Researcher: How does a nanobody grip a surface where acidic side chains, exposed backbone and small hydrophobic patches lie side by side? The target is a bacterial putative pterin-4-alpha-carbinolamine dehydratase.

Target sequence: MTARLAEKTCTPCRGGIPPLTREEAEALLAQAPEWGLMDDAHRIERTFRFRNFVESLAFVQKVGELAESEGHHPDISFGWGYATVSLRTKKIKGLHENDFIMAAKIDPLAPARTGS

Starting nanobody: QVQLQESGGGLVQPGGSLRLSCAASGFSIYDYAMSWVRQAPGEGREWVSSIMARSTGTYYDDSVKGRFTIARDNVKNTLYLLMDSLKSDDTAVYYCTTALPDYSGGNRYPVWGQGTQVTVSS

In silico complex, binder last:
């Protein structure tokens, strides 16, 4: 049984291990299906959309707080109406389970879809 | 030309069953991992289940494990979600999704259907 990614906690990556293979990354990506798999399976990325700059900045602040509590940090680019979050594990120059744990925890930080 | 089209949603009583379908065109569903994701009113999107490319490997969120079954029919190029023992918490719009390559082939980007509504109410 595979525990839900959002319920796991990031663990320190000591380095010296290979990054996830493409197959391993694709299996985890299936559990974070809004994210794209980039750079030949070495990075994952999602762009979040917002109505204005203030909403984008607020989201980035929430991601920052999460990253500090988990000890695993994305790269973020944001502007008016968007934030692009990019995850990889620099110590192994590729993807680690931590990247997918972070993706699953970042997803609910975005505002919910406004209902009908 | 790539399209995913969900169907089979509806109103059911708690404990009831539904089968969702996702008809795919423009690519073979055998070649890519396929997923179901749901979104309840006022909530973010939640992963439900996935089936792996070129295999029978399946994965489920703990909240649906034992009640939902993901399957694909490669002849009809259609993904299914069989939902049993439905609860009010299962009320959501259900989407099928996959990650397809762009022209470069090195990257995969998400593709989504339009969704089908499932409502579980007594």
């Amino acid at each position: 049984m595979t525990a839900r990614l959002a319920e796991k906690t990031c663990t320190p990556c000591r380095g010296g291990i290979p990054p996830l293979t493409r197959e391993e990354a694709e299996a985890l990506l299936a559990q974070a299906p809004e994210w794209g798999l980039m750079d030949d399976a070495h990075r994952i990325e999602r762009t979040f959309r917002f109505r204005n700059f203030v909403e984008s900045l607020a989201f980035v602040q929430k991601v920052g707080e999460l990253a500090e509590s988990e000890g695993h940090h994305p790269d973020i680019s944001f502007g008016w109406g968007y934030a692009t979050v990019s995850l990889r594990t620099k110590k192994i120059k590729g993807l680690h389970e931590n990247d997918f744990i972070m993706a699953a925890k970042i997803d609910p930080l975005a505002p919910a879809r406004t209902g009908s | 030309q790539v399209q995913l089209q969900e169907s089979g949603g509806g109103l059911v009583q708690p404990g009831g069953s539904l089968r969702l379908s996702c008809a795919a065109s423009g690519f073979s569903i055998y070649d890519y991992a396929m997923s179901w994701v749901r979104q309840a009113p006022g909530e973010g999107r939640e992963w439900v289940s996935s089936i792996m490319a070129r295999s029978t490997g399946t994965y489920y969120d703990d909240s649906v494990k034992g009640r939902f079954t993901i399957a694909r029919d490669n002849v009809k190029n259609t993904l299914y979600l069989l939902m049993d023992s439905l609860k009010s918490d299962d009320t959501a719009v259900y989407y099928c999704t996959t990650a397809l390559p762009d022209y470069s082939g090195g990257n995969r980007y998400p593709v989504w259907g339009q969704g089908t509504q499932v409502t579980v109410s007594s």

Modeller: We can compare a ranked series of candidates, each built on the running best and judged against it. All structures and outcomes here are computed, not measured. Numbering runs sequentially along each chain and follows no antibody scheme, and every substitution is in the binder.

Researcher: Y109, in the binder's CDR3 loop, rests against target M38. Does predicted binding rise after Y109G?

Modeller: No, it falls, and the starting design stays. The candidate has no reliable docked arrangement, so I can only infer that removing the ring costs useful cover over M38.

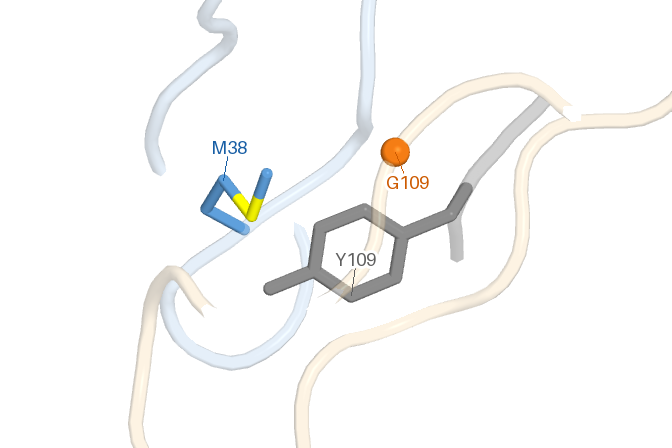
Y109G near target M38, with the old side chain gray, the new one orange and target residues blue. Dashes in these pictures mark polar contacts in a single prediction; the text follows the consensus of the predictions, so the two can differ.

Researcher: G106, also in CDR3, only grazes target R22, L37, D39, D40 and A41. Is G106R enhancing, neutral or detrimental for modelled affinity?

Modeller: Strongly enhancing, and it becomes the running best. R106 makes backbone-to-backbone hydrogen bonds with D39 and D40, while lying against D40 and forming a salt bridge with it. A positive side chain at this acidic loop apparently outweighs the lost packing of binder K65 with target M1 and binder T97 with target P33.

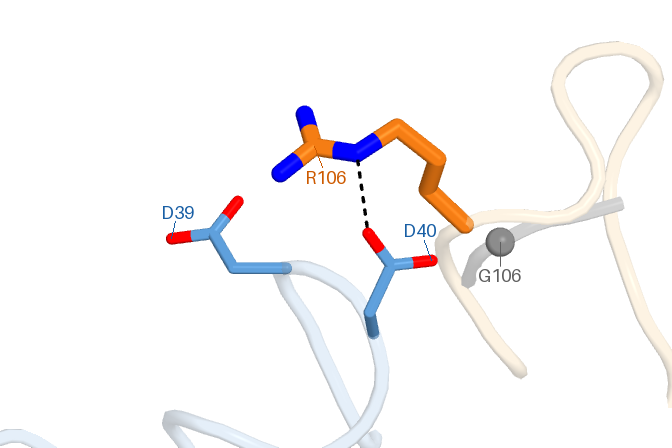
G106R beside target D39 and D40.

Researcher: R106Y replaces that arginine at target D39 and D40 with an aromatic residue. Gain, loss or wash?

Modeller: A large predicted loss. Tyrosine still lies against D40 and keeps that backbone bond, but the salt bridge and the bond to D39 disappear. Bulk seems a poor substitute for charge here.

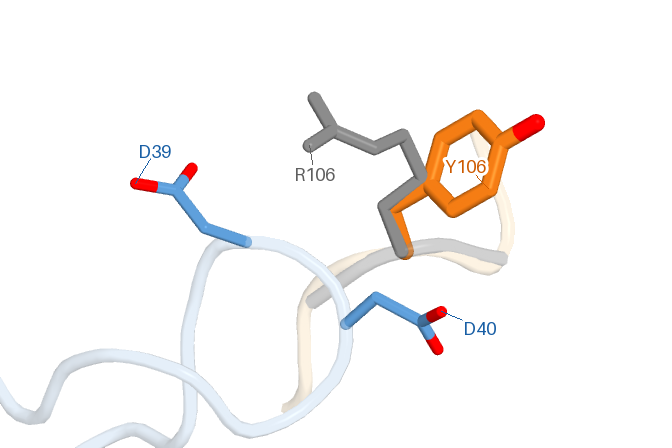
R106Y beside target D39 and D40.

Researcher: Starting again from the arginine paired with target D40, does expected binding rise after R106P?

Modeller: No, it falls sharply, so R106 stays. Proline only brushes target R22 and D40, and binder R108 loses its salt bridge to target E26. Proline has neither a positive charge nor a backbone NH, and its ring may distort the loop.

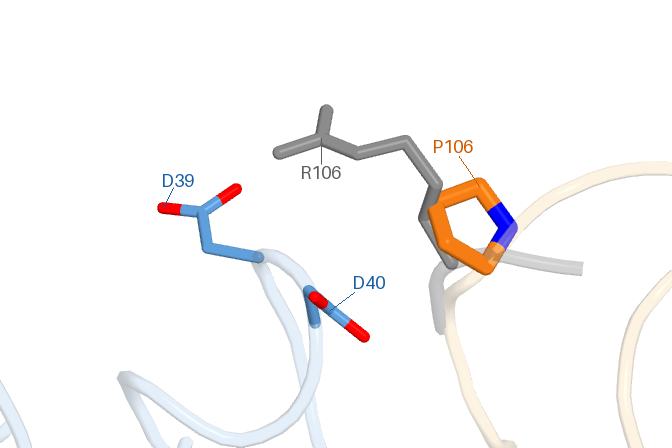
R106P beside target D39 and D40.

Researcher: With R106 in place, binder Y109 still contacts target M38. How would you classify Y109G in this background?

Modeller: Detrimental in the prediction. Glycine makes no lasting contact, binder P110 leaves target E34 and W35, and binder E46 loses its salt bridge to target R4. Binder W47 gains a hydrogen bond to the backbone of target A30, but binder D62 approaches the like-charged target E7. The tyrosine probably supports the surrounding interface as well as covering M38.

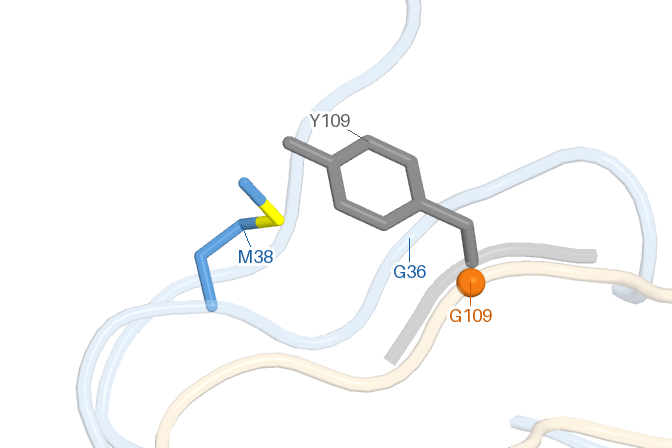
Y109G with target G36 and M38.

Researcher: S104 in CDR3 has no consistent target partner. A quick check on S104D: gain, loss or wash?

Modeller: A predicted loss. Aspartate finds no partner either. Binder S35 and W47 gain hydrogen bonds to the backbone of target A30, while binder D62 nears target E7. These contacts do not clearly explain the result, though extra negative charge may suit an acidic site poorly.

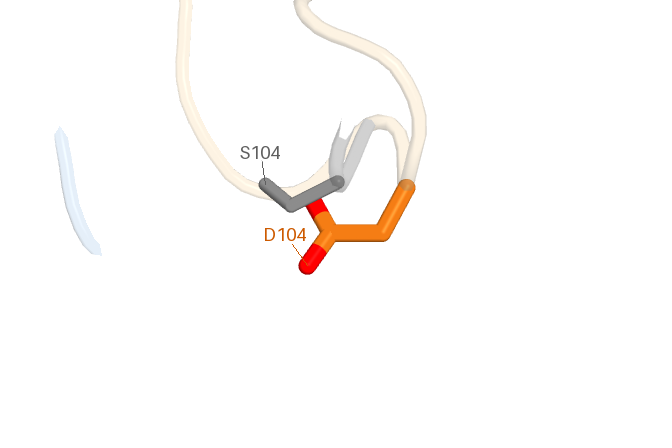
S104D, with no target residue close enough to be drawn.

Researcher: M52 in CDR2 sits against target A27. Does modelled binding rise after M52F?

Modeller: No, it falls. Phenylalanine still touches A27, and binder Q39 and Y59 gain hydrogen bonds to the target backbone at R113 and A27, respectively. The contacts leave this decline unexplained.

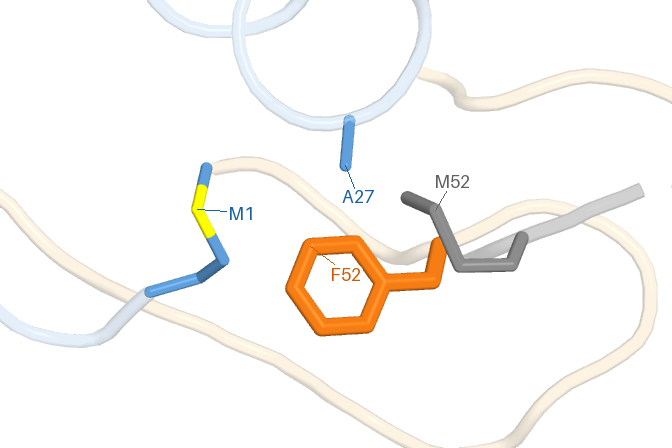
M52F with target M1 and A27.

Researcher: S50 in CDR2 lightly touches target A30. Is S50D enhancing, neutral or detrimental?

Modeller: Strongly detrimental to predicted affinity, with no dependable placement of the binder. A plausible reason is that the carboxylate would have to shed water against the target helix without a positive partner to compensate.

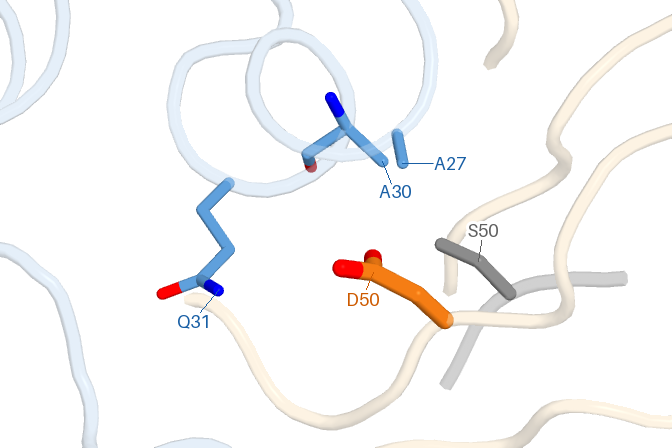
S50D with target A27, A30 and Q31.

Researcher: S28 in CDR1 makes no sustained contact with the target. Is S28T a gain, a loss or a wash?

Modeller: A wash, as computed, and the running best keeps serine. Threonine also stays out of contact, so its extra methyl group presumably has little to act on.

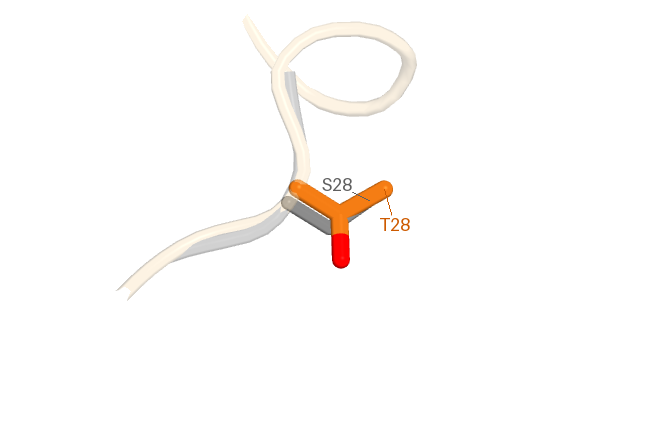
S28T, with no target residue near enough to show.

Researcher: In CDR3, R108 forms a salt bridge with target E26 and a backbone bond with L37, close to the target's positive R22. Binder P110 rests on target E34 and W35. Does predicted binding rise after R108K/P110E?

Modeller: No, it falls steeply, and no trustworthy complex emerges. Lysine keeps the charge with less reach, while glutamate removes proline's rigidity and brings an acid toward E34. Either could contribute, and this pair cannot separate them.

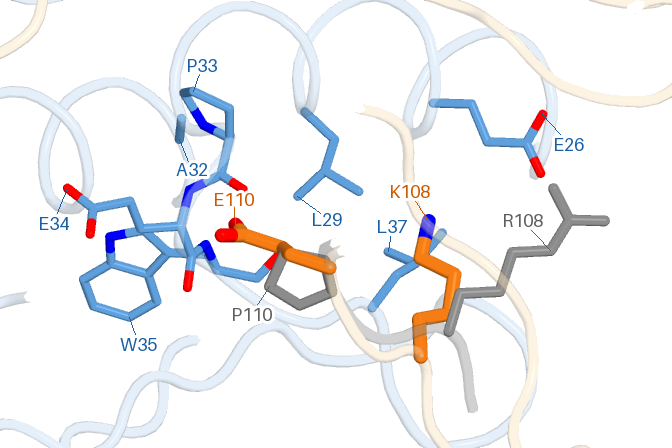
R108K/P110E laid onto the earlier design's pose, with target residues including E26, E34, W35 and L37.

Researcher: A99 in CDR3 just reaches target L29. How would you classify A99L?

Modeller: Enhancing for modelled affinity, so L99 joins R106 in the running best. Leucine packs against L29, probably filling hydrophobic space that alanine leaves open. Binder R108 also gains packing against target R22, while binder M52 loses its contact with target A27.

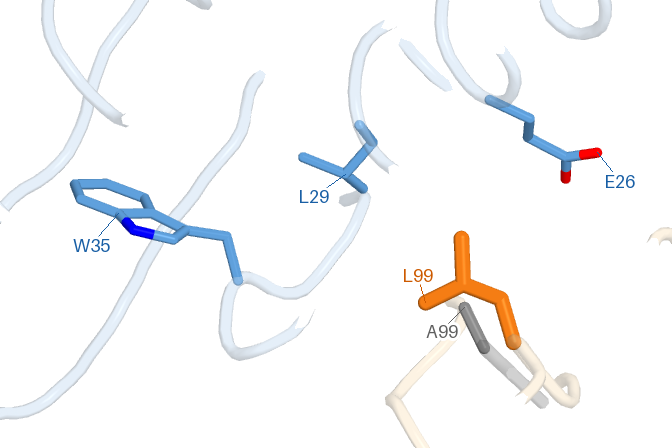
A99L with target E26, L29 and W35.

Researcher: Y59 in CDR2 lies against target M1, and G105 in CDR3 skims target D40. Y59W/G105D: gain, loss or wash?

Modeller: A predicted loss. W59 contacts target A27 instead, and the D105 backbone hydrogen-bonds to target R22. The larger ring, the reduced loop flexibility or an acid near D40 could be responsible, but neither substitution is isolated.

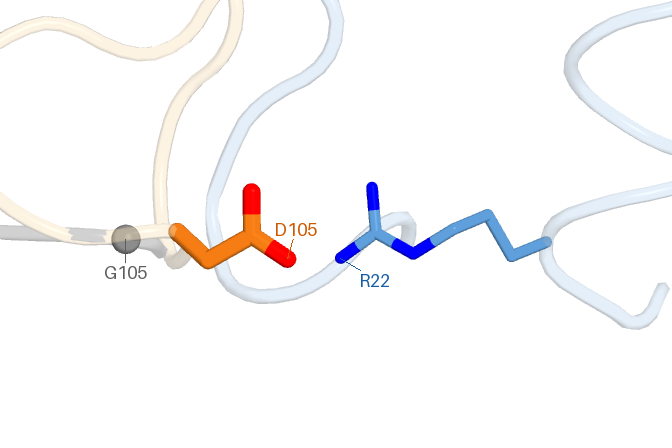
G105D beside target R22.

Researcher: Binder L99 is nestled against target L29. Does expected binding rise after L99T?

Modeller: No, it falls. Threonine still contacts L29, so the difference probably lies in the quality of that contact: a shorter, partly polar side chain offers less hydrophobic surface.

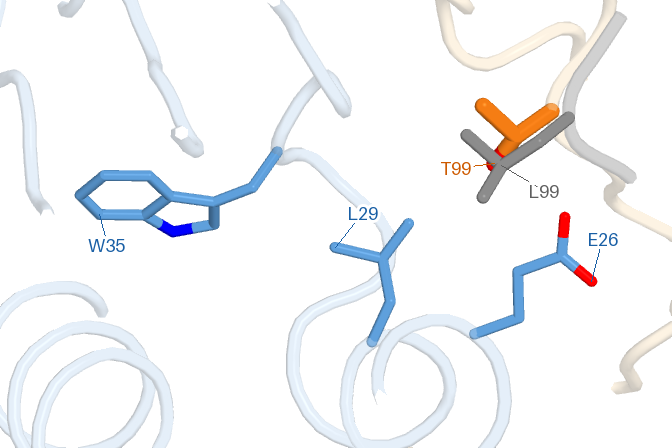
L99T with target E26, L29 and W35.

Researcher: In the running best, L99 meets target L29, and R106 has backbone bonds and salt bridges to both target D39 and D40. Is L99S/R106L enhancing, neutral or detrimental?

Modeller: Strongly detrimental in the prediction. S99 hardly reaches L29. L106 keeps the backbone bonds and the packing against D40, but cannot form salt bridges. Binder R108 and P110 also lose packing against target R22 and W35, respectively. Both substitutions plausibly hurt, given the earlier candidates, though their shares are unknown.

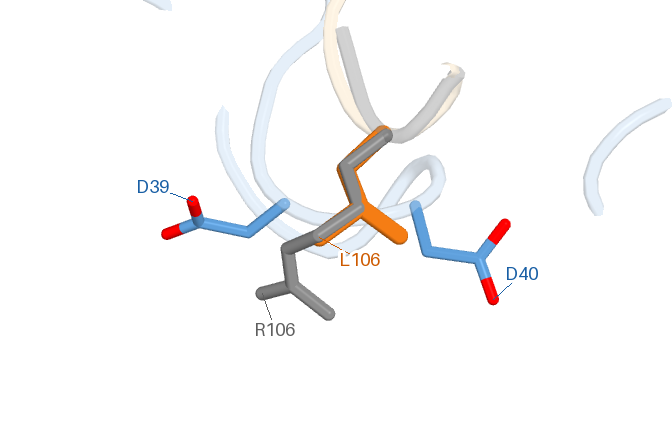
R106L beside target D39 and D40.

Researcher: Y30 in CDR1 has no regular target contact, while binder R108 engages target R22, E26 and L37. A quick check on Y30D/R108L: gain, loss or wash?

Modeller: A computed wash, and neither is carried forward. D30 stays out of contact. L108 keeps the backbone bond to L37 and packs against it, and binder W112 gains a hydrogen bond to the backbone of target P33. Losing the E26 salt bridge may be offset by that packing and by relief from repulsion with R22, although Y30D clouds the comparison.

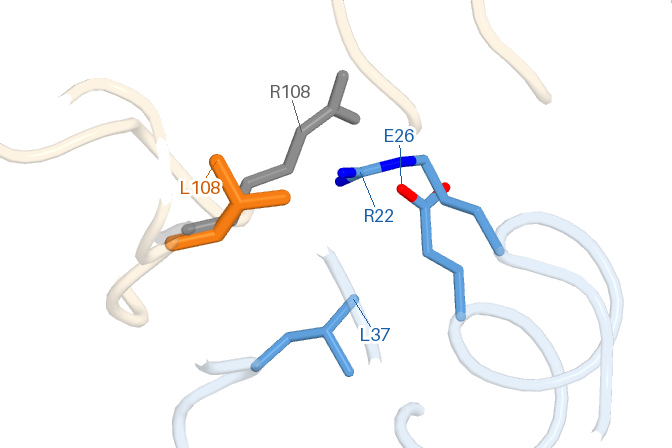
R108L with target R22, E26 and L37.

Researcher: N107 in CDR3 touches target M38 and hydrogen-bonds to the backbone of D39. Does modelled binding rise after N107F?

Modeller: No, it falls a long way, and the binder's position becomes uncertain. Phenylalanine cannot supply the amide's hydrogen bond and may be too large to sit so close to the target backbone.

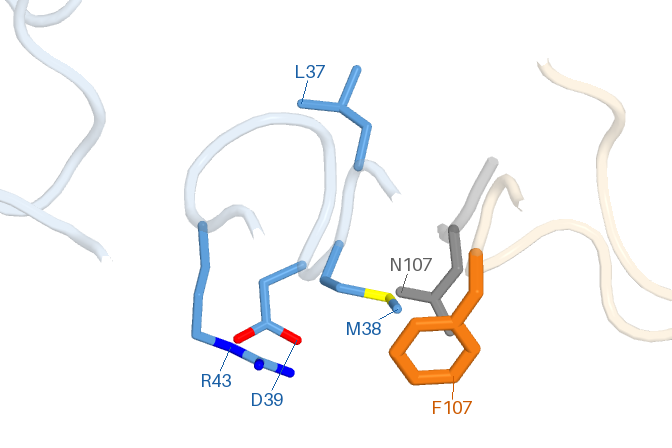
N107F with target L37, M38, D39 and R43.

Researcher: Binder S28 still lacks a stable partner, and binder S50 only brushes target A30. How would you classify S28T/S50Y?

Modeller: Enhancing for predicted affinity, and both enter the running best. T28 remains out of contact, while Y50 spreads across target E26, A27 and A30 and hydrogen-bonds to the A27 backbone. Since S28T alone is neutral in an earlier background, tyrosine is the likely contributor, its ring covering a helix face left accessible by small alanines.

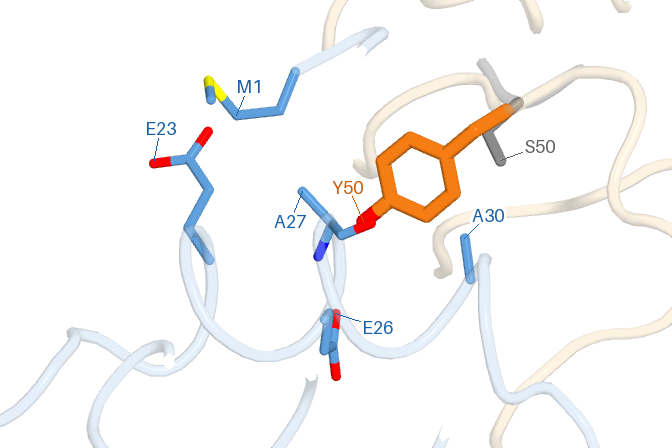
S50Y with target M1, E23, E26, A27 and A30.

Researcher: Y50G removes the binder side chain that lies across target E26, A27 and A30. Gain, loss or wash?

Modeller: A large predicted loss, so Y50 stays. Glycine holds no lasting contact with the target. With T28 unchanged, this supports the inference that the tyrosine accounts for the previous gain.

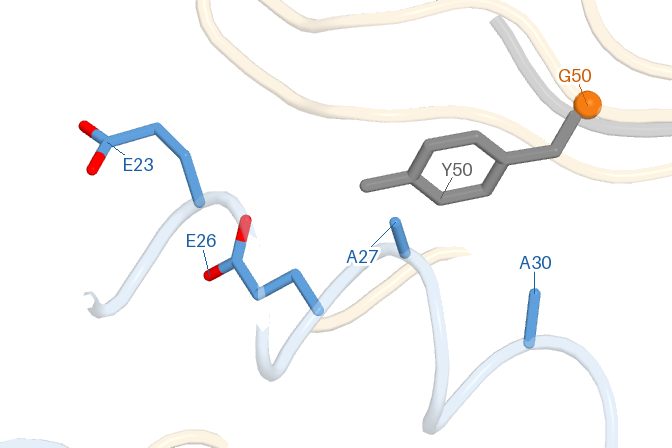
Y50G with target E23, E26, A27 and A30.

Researcher: Which candidate ranks best overall?

Modeller: The one carrying S28T/S50Y/A99L/G106R. Its predicted binding is far better than that of the starting design, and its interface is modelled with confidence.

Its sequence: QVQLQESGGGLVQPGGSLRLSCAASGFTIYDYAMSWVRQAPGEGREWVSYIMARSTGTYYDDSVKGRFTIARDNVKNTLYLLMDSLKSDDTAVYYCTTLLPDYSGRNRYPVWGQGTQVTVSS

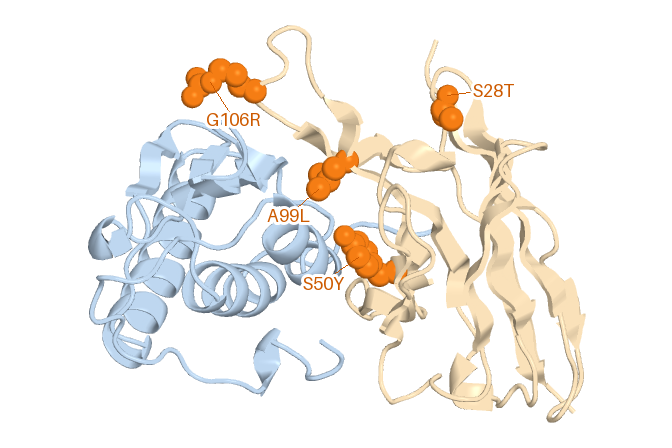
The whole final complex, with the target pale blue, the binder pale orange and the side chains that differ from the start as orange spheres.

Researcher: What does this target want from a binder?

Modeller: The predictions favor a CDR3 that pairs with the target backbone at L37, D39 and D40. On the binder, that comes with arginine at 106 for the acidic loop, a compact hydrogen-bonding asparagine at 107, and tyrosine at 109 against target M38. Position 108 seems more permissive, since arginine and leucine both keep its backbone bond.

Along the target helix, they favor a hydrophobic leucine at binder position 99 against L29, a tyrosine at 50 across E26, A27 and A30, and methionine over phenylalanine at 52, where it finally touches target E23.

Around these, binder V37, P110 and W112 cover the target stretch from P33 to W35, and binder W47 meets target A30 and Q31. Salt bridges join binder R45 to target E34, and binder E46 and D61 to target R4. None of these positions is varied alone, so their individual importance is less certain.

The predictions disfavor aspartate at binder positions 50 and 104, glycine in place of the tyrosines at 50 and 109, a small polar residue at 99, an uncharged replacement at 106, and a bulky ring at 107.